Shaping a nanobody to an ATP synthase delta/epsilon domain

A phenylalanine projects from a loop on the target, the N-terminal domain of a bacterial ATP synthase F1 delta/epsilon subunit, beside strands bearing hydrophobic and polar side chains. The structures and outcomes that follow are computed, so every effect is a plausible prediction that no measurement has confirmed.

The target sequence is: MINCIITSFKKTIVYKNVQNIILPAFSGQMQILPGHAESFILLRKGNIFLRQLNKEDEIIQNINGECHIKNDVVTIIL

The starting nanobody is: QVQLVESGGGSVQAGGSLRLSCAASGYLSDNAIIAWFRQAPGKGDERVAVIIGITGFTNYADSVKGRFTISQDNAKNTVYLQMNSLKPEDTALYYCASVEEREGKEPEYNWGQGTQVTVSS

In silico complex, binder last:
């Protein structure tokens, strides 16, 4: 499972037990699963989707953020 | 609660260099996210650099790439912003901020008061 931190330094939300994340990367839509290698991903304008077990998907708007992945911790800086 | 205190601001001629420090009064966790922001008169805040403490991973605003470098000391209680090739448009109040995830608690936010950087042509 993934722990996801989404922050603008004015507001931070932490999502625990995330099954997968879909990112609007510059290379195209990208899915992050548990076990993903350490990565840095620049994000283009678009929606970030988080799927949590037994919950509705979370949708977060991104303008020009970035994502860092290590050890199933996903940090998204908006 | 951690307090952040900036230092190293001042006046410099265009093309010059300054090094800003952001000292934490306590321990920042390994997963703290630390950033430098700047606010120029009449403009909104701009995040110019970020470091993710657990990995040392860094990123920069396009306006400062190649000129500014964020780093963290070995004890992880001080974050630096090395500013090279300064331009008059870099004139701003520079401040640091941190966000820490805390198990079972709300994230902890810390903001410094800032240090002024003035670049004259």
């Amino acid at each position: 499972m993934i722990n996801c931190i989404i922050t603008s330094f004015k507001k931070t939300i932490v999502y625990k037990n995330v099954q997968n994340i879909i990112l609007p990367a510059f290379s195209g839509q990208m899915q992050i699963l548990p076990g993903h290698a350490e990565s840095f991903i620049l994000l283009r304008k678009g929606n970030i989707f988080l799927r949590q077990l037994n919950k509705e998907d979370e949708i977060i708007q991104n303008i020009n953020g970035e994502c860092h992945i290590k050890n199933d911790v996903v940090t998204i800086i908006l | 609660q951690v307090q952040l205190v900036e230092s190293g601001g001042g006046s410099v001629q265009a093309g010059g260099s300054l090094r800003l420090s952001c000292a934490a009064s306590g321990y920042l966790s390994d997963n703290a996210i630390i950033a430098w922001f700047r606010q120029a008169p009449g403009k909104g805040d701009e995040r110019v650099a970020v470091i993710i403490g657990i990995t040392g991973f860094t990123n920069y605003a396009d306006s400062v790439k190649g000129r500014f470098t964020i780093s963290q000391d070995n004890a992880k209680n001080t974050v630096y912003l090395q500013m090279n090739s300064l331009k008059p448009e870099d004139t701003a109040l520079y401040y640091c901020a941190s966000v820490e995830e805390r198990e079972g608690k709300e994230p902890e936010y810390n903001w410094g008061q800032g240090t002024q950087v003035t670049v004259s042509s």

Numbering runs sequentially along each chain, without an antibody scheme. At the outset, binder I33, A35, F37, R47, V99, Y109 and W111 surround that phenylalanine, target F9. The binder's CDR2 loop covers target F40, E66, H68, K70, T75 and I77, while CDR3 reaches from K11 to K16. Each design modifies the running best, initially this nanobody. Substituted residues always belong to the binder, and the residues they touch belong to the target.

Design 1 makes V50D and I52Q in CDR2, where V50 rests on target I77 and I52 on H68 and T75. It underperforms in silico, and no reliable binding mode emerges. Both substitutions put polar groups in place of hydrocarbon, and the cost of stripping water from them may outweigh anything they offer.

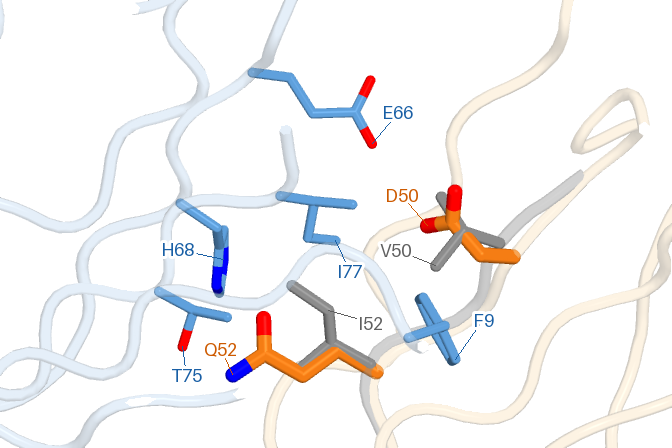
V50D and I52Q laid onto the earlier pose near target H68, T75 and I77, with old side chains gray, new ones orange and target residues blue. Only one of the repeated predictions is pictured each time, with dashes for its possible hydrogen bonds; some don't hold up in repeat predictions, and the text doesn't count them.

Design 2 combines I33V, F57Y and P107S. I33 lies against target F9 and T75, F57 against F40 and H68, and P107 against T12. Predicted affinity increases, making this the running best. The pose shifts, leaving V33 only glancing contacts. Y57 keeps the old ring contacts, adds I77 and hydrogen-bonds to E66, while S107 pairs its backbone with that of T12. The tyrosine hydroxyl and the backbone NH that proline lacks could both contribute.

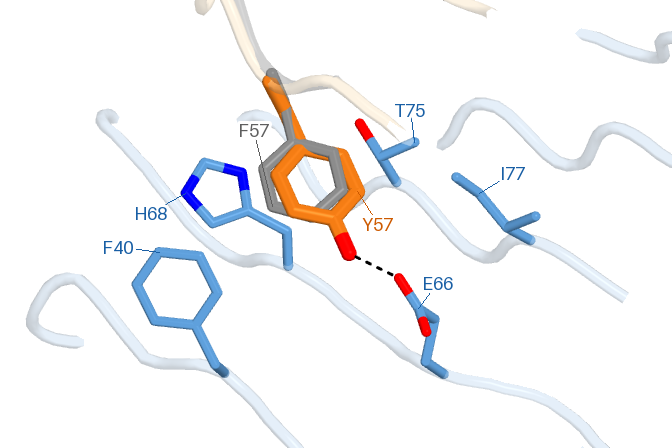
F57Y with target F40, E66, H68 and I77.

Design 3 introduces Y57T and K105N. Y57 spans target F40, H68 and I77 and bonds to E66, whereas K105 only grazes T12 and I13. The result is a predicted loss. T57 hydrogen-bonds to H68 but reaches none of the other partners, and N105 stays marginal. A small polar group probably cannot replace the ring's broad coverage.

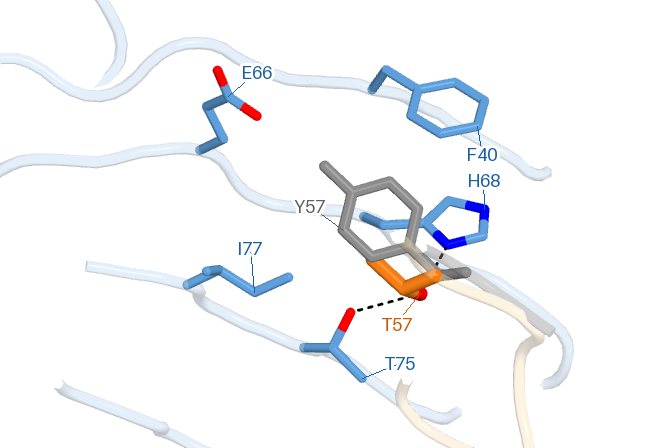
Y57T with target F40, E66, H68 and I77.

Design 4 carries N31F, E103W and E106Q. N31 touches target I5 and V14. E103 lies along K16 and forms a salt bridge with K55, while E106 lies along K11 and I13 and bridges to K11. Predicted affinity is essentially unchanged, so the running best stays. F31 spreads over N3, I5, K16 and V73, but W103 and Q106 make no lasting contact. Added packing may offset the lost charge pairs.

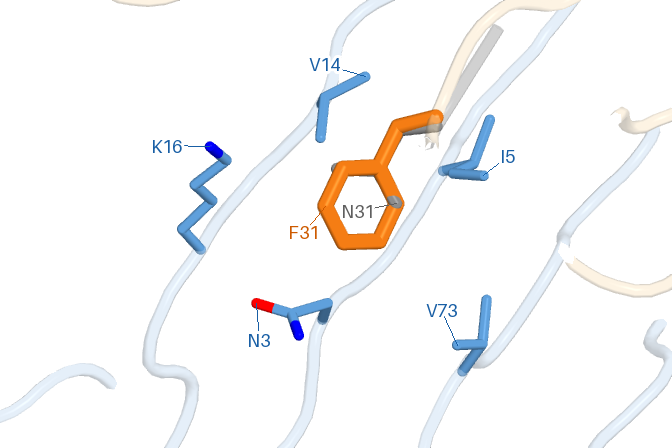
N31F with target N3, I5, K16 and V73.

Design 5 joins N31L, V50D and T55M. N31 meets target I5 and V14, V50 now just brushes I77, and T55 sits against K70 and V73. A large predicted loss follows, with no dependable pose. Aspartate beside the nonpolar I77 is again suspect, although methionine may also fit poorly in the threonine's place.

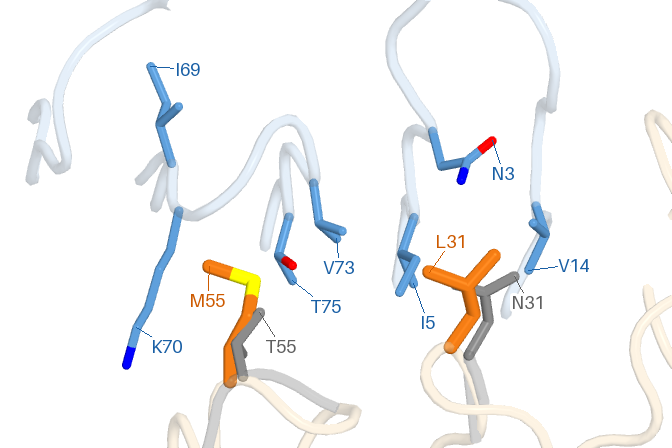
T55M and N31L with target I5, V14, K70 and V73.

Design 6 makes V50M, E103W and E106I, replacing the valine near target I77 and the glutamates paired with K55 and K11. It underperforms the running best in silico. M50 reaches T7 and I77, W103 lies against K16 and K55, and I106 against K11 and I13. Both salt bridges are gone, which suggests that hydrophobic contact alone is a poor exchange among these lysines.

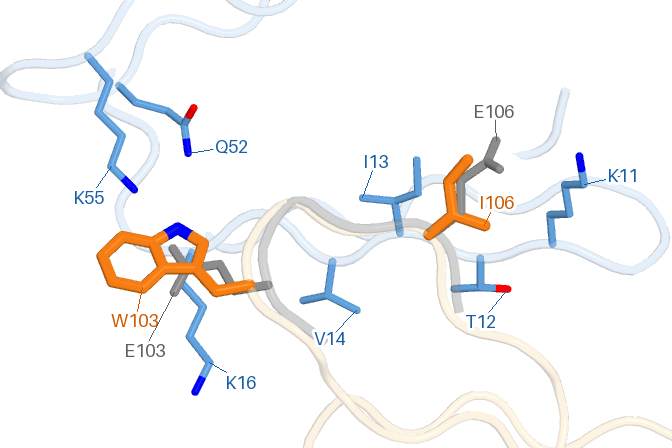
E103W and E106I with target K11, I13, K16 and K55.

Design 7 brings together T55I, E101Q and K105A. T55 contacts target K70 and V73, E101 touches V14 and forms a salt bridge with K16, and K105 skims T12 and I13. Predicted affinity decreases sharply, and the binder cannot be placed with confidence. Glutamine removes the charge facing K16 and isoleucine removes the hydroxyl at 55, and either could be costly.

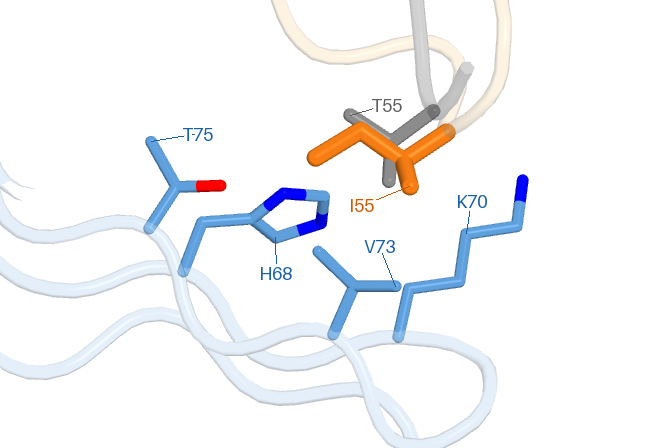
T55I with target H68, K70 and V73.

Design 8 has E101H and G104L in CDR3. E101 pairs with target K16, and G104 makes a backbone hydrogen bond with V14. This design underperforms in silico. L104 preserves that bond, but H101 retains only the V14 contact, and binder E103 loses its bridge to target K55. Weaker charge pairing is the likely explanation.

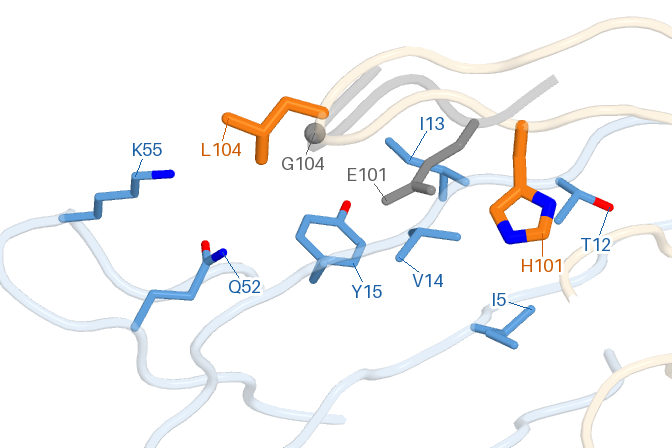
E101H and G104L with target V14, Y15 and K55.

Design 9 tests T55V, N59A and R102K. T55 adjoins target K70 and V73, N59 hydrogen-bonds to E66 and touches I77, and R102 hardly reaches V14. Predicted affinity decreases, and the pose becomes uncertain. Alanine cannot supply the bond to E66. Valine has nearly the shape of threonine, so any harm at 55 would probably come from the missing hydroxyl.

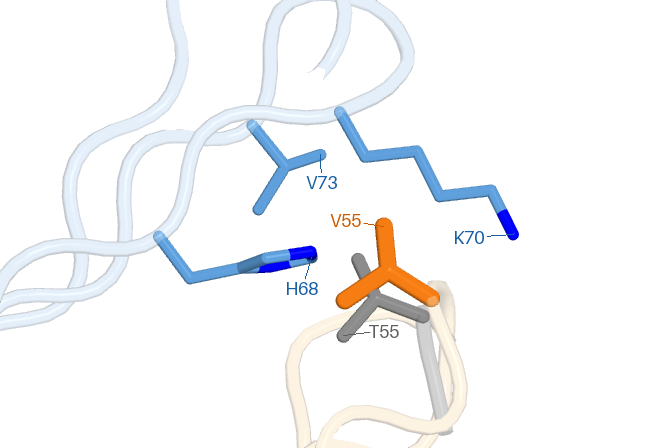
T55V with target H68, K70 and V73.

Design 10 combines I52N, T55Y, S107G and Y109P. I52 rests on target T75, T55 on K70 and V73, and Y109 on K10, while S107 bonds to the T12 backbone. The predicted loss is large, and no convincing complex forms. Both loops are disturbed at once, and glycine and proline may distort the part of CDR3 that pairs with the target strand.

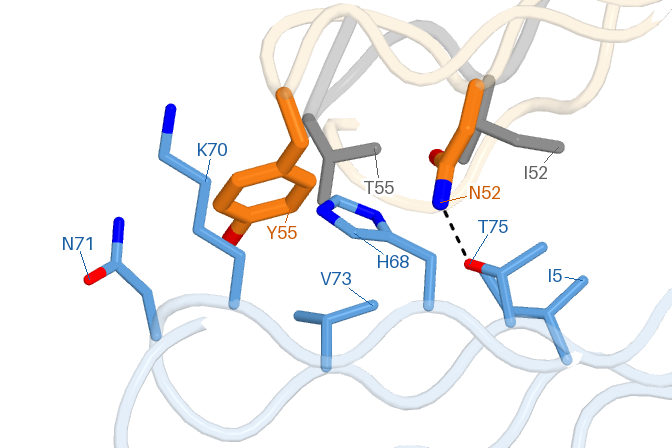
T55Y and I52N with target K70, V73 and T75.

Design 11 makes G53I, V99T and E108D. G53 has no stable contact, V99 touches target T12, and E108 grazes K10. It outperforms in silico and becomes the running best. I53 remains out of contact, T99 keeps T12, and D108 takes over the K11 salt bridge from binder E106. This exchange does not clearly explain the gain, which might instead involve loop shape.

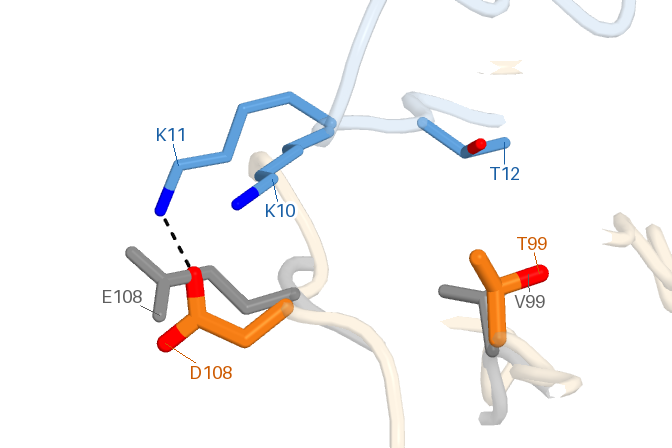
V99T and E108D with target K10, K11 and T12.

Design 12 introduces T99G, E106M and S107D. T99 sits against target T12, E106 against K11 and I13, and S107 pairs with the T12 backbone. Here the outcome is a predicted loss. M106 keeps its neighbours, but G99 and D107 make only faint contact. The backbone bond at 107 disappears, as does binder D108's bridge to target K11, suggesting that CDR3 has loosened from the strand.

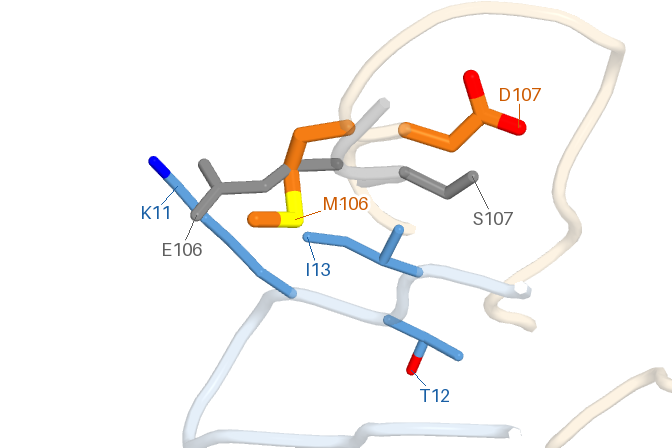
E106M and S107D with target K11, T12 and I13.

Design 13 carries A32V, E100L, E101D and K105E. A32 and E100 have no steady partners, E101 touches target V14 and pairs with K16, and K105 skims T12 and I13. Predicted affinity increases, and all four substitutions are carried forward. V32 settles onto I5 and V14, taking over from binder N31, and D101 keeps the K16 salt bridge. L100 and E105 make little or no contact. Valine plausibly suits that hydrophobic patch, though its share of the gain is unknown.

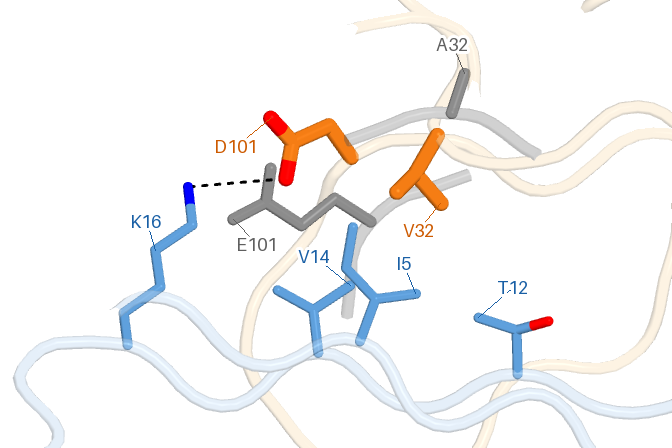
E101D and A32V with target I5, V14 and K16.

Design 14 joins V50T, T55D, N59K and S107I. V50 brushes target I77, T55 meets K70 and V73, N59 touches I77 and bonds to E66, and S107 bonds to T12. It underperforms by a wide margin in silico. K59 gains a salt bridge with E66 and I107 keeps the backbone bond, but T50 loses contact and D55 trades its packing for a hydrogen bond to H68. The new polar interactions apparently fail to repay the lost fit.

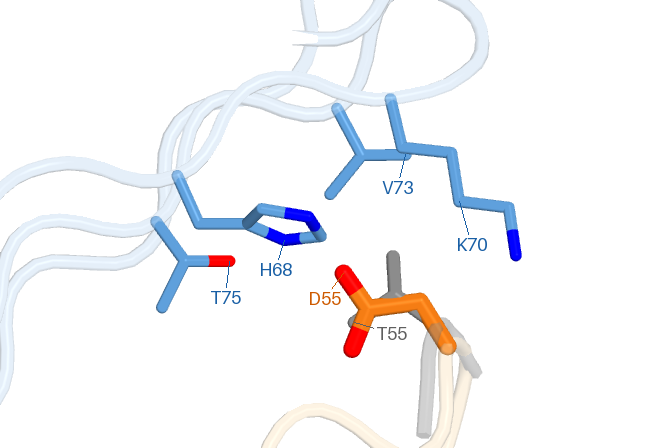
T55D with target H68, K70 and V73.

Design 15 makes V50A, Y57P and E103R. V50 is near target I77, Y57 covers F40, H68 and I77 and bonds to E66, and E103 engages K16, Q52 and K55. Predicted affinity decreases steeply, leaving no trustworthy pose. Proline removes the ring, alanine shortens an already marginal contact, and arginine brings positive charge toward lysines, so several causes are possible.

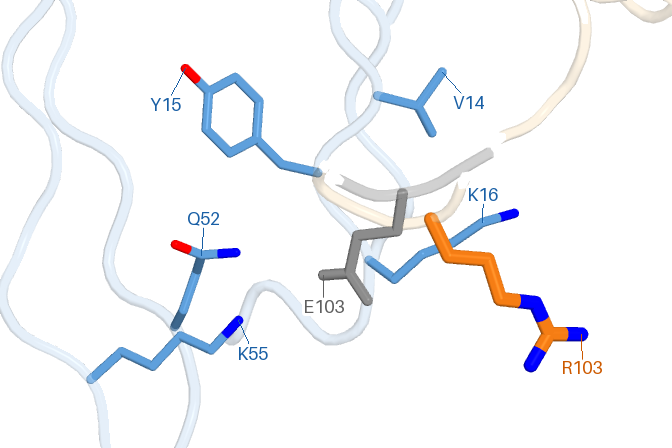
E103R with target K16, Q52 and K55.

Design 16 pairs N31I with V50F. N31 by now has no persistent contact, and V50 scarcely reaches target I77. The pair gives a predicted gain and a new running best. I31 stays off the target, whereas F50 lies firmly against I77, probably filling space that valine left open. Methionine also reached I77 in design 6, but there any benefit may have been masked by the lost salt bridges. Elsewhere, binder T55 and T99 gain hydrogen bonds to target K70 and T12, while binder D45 loses a salt bridge with target K10.

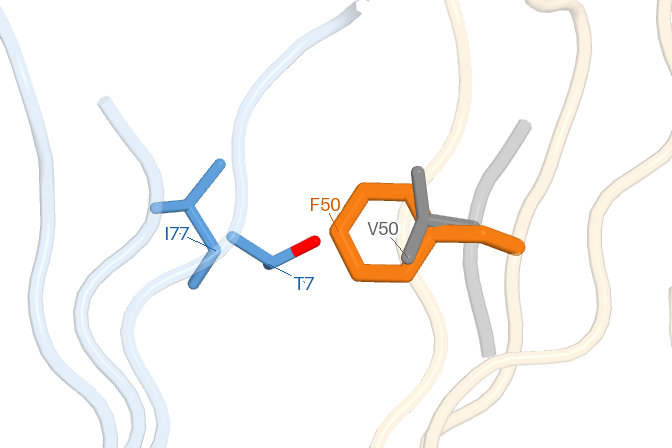
V50F with target T7 and I77.

Design 17 tests V33R, E103L and D108N. V33 lightly touches target T7 and T12, E103 lies along K16, and D108 grazes K10 and K11. The predicted loss is large. R33 hydrogen-bonds to T7 and the backbone of S8 and F9, while L103 and N108 lose contact. Adding an arginine and removing two acids makes the binder more positive, which likely suits this lysine-rich surface poorly.

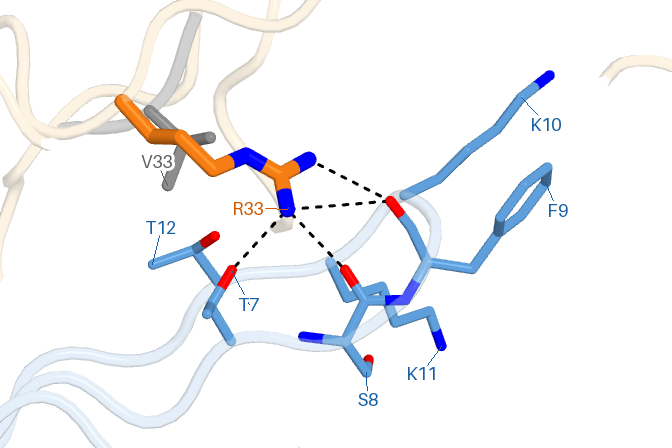
V33R with target T7, S8 and F9.

Design 18 combines V32D, T55W, T99H and E103K. V32 rests on target I5, T12 and V14, and T55 on K70 and V73, with its backbone bonded to K70. T99 bonds to T12, and E103 adjoins K16. Predicted affinity decreases greatly, and no pose is credible. Charge on a hydrophobic patch, bulky rings in place of threonines and a lysine facing a lysine could each be responsible.

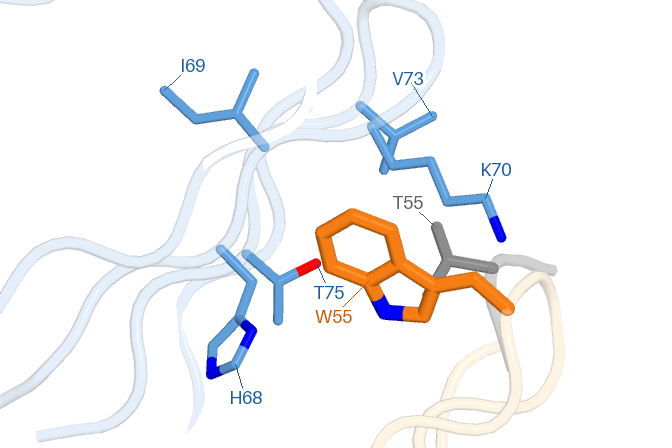
T55W with target H68, K70 and V73.

Design 16 is therefore the overall best, accumulating the substitutions of designs 2, 11, 13 and 16. It far outperforms the starting nanobody in silico, and its modelled interface is confident.

Its sequence is: QVQLVESGGGSVQAGGSLRLSCAASGYLSDIVVIAWFRQAPGKGDERVAFIIIITGYTNYADSVKGRFTISQDNAKNTVYLQMNSLKPEDTALYYCASTLDREGEESDYNWGQGTQVTVSS

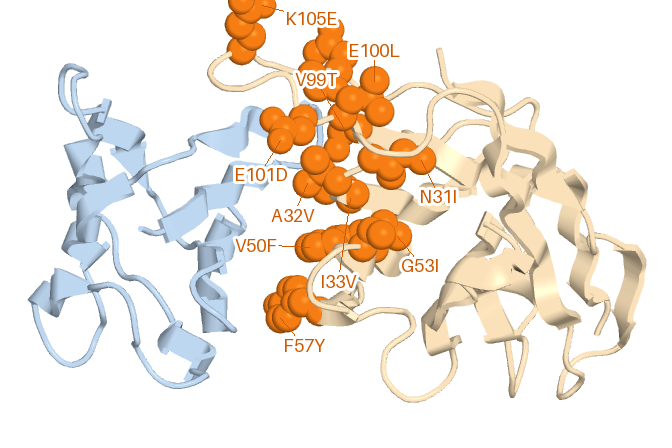
The final complex, with the target pale blue, the binder pale orange and side chains that differ from the start as orange spheres.

Because substitutions came in groups, the preferences of single positions remain inferences. The predictions favor hydrophobic coverage across the target's strands: binder V32 on target I5 and V14, I52 on T75, and aromatic rings at 50 and 57 over I77, F40 and H68. Binder F37 and R47 flank target F9, and binder N59 supplies a hydrogen bond to target E66. In CDR3, the predictions favor backbone pairing from binder 104 and 107 to target V14 and T12, a threonine at 99 bonded to T12, and acidic side chains at 101, 103 and 106 facing target K16 and K11.

Threonine is best retained at binder 55, beside target K70 and V73, since every design replacing it fares worse, although each also carries other substitutions. The predictions argue against small or polar residues at 50, loss of the ring at 57, charge at 32, proline in the contacting loops, and added positive charge near the target's lysines.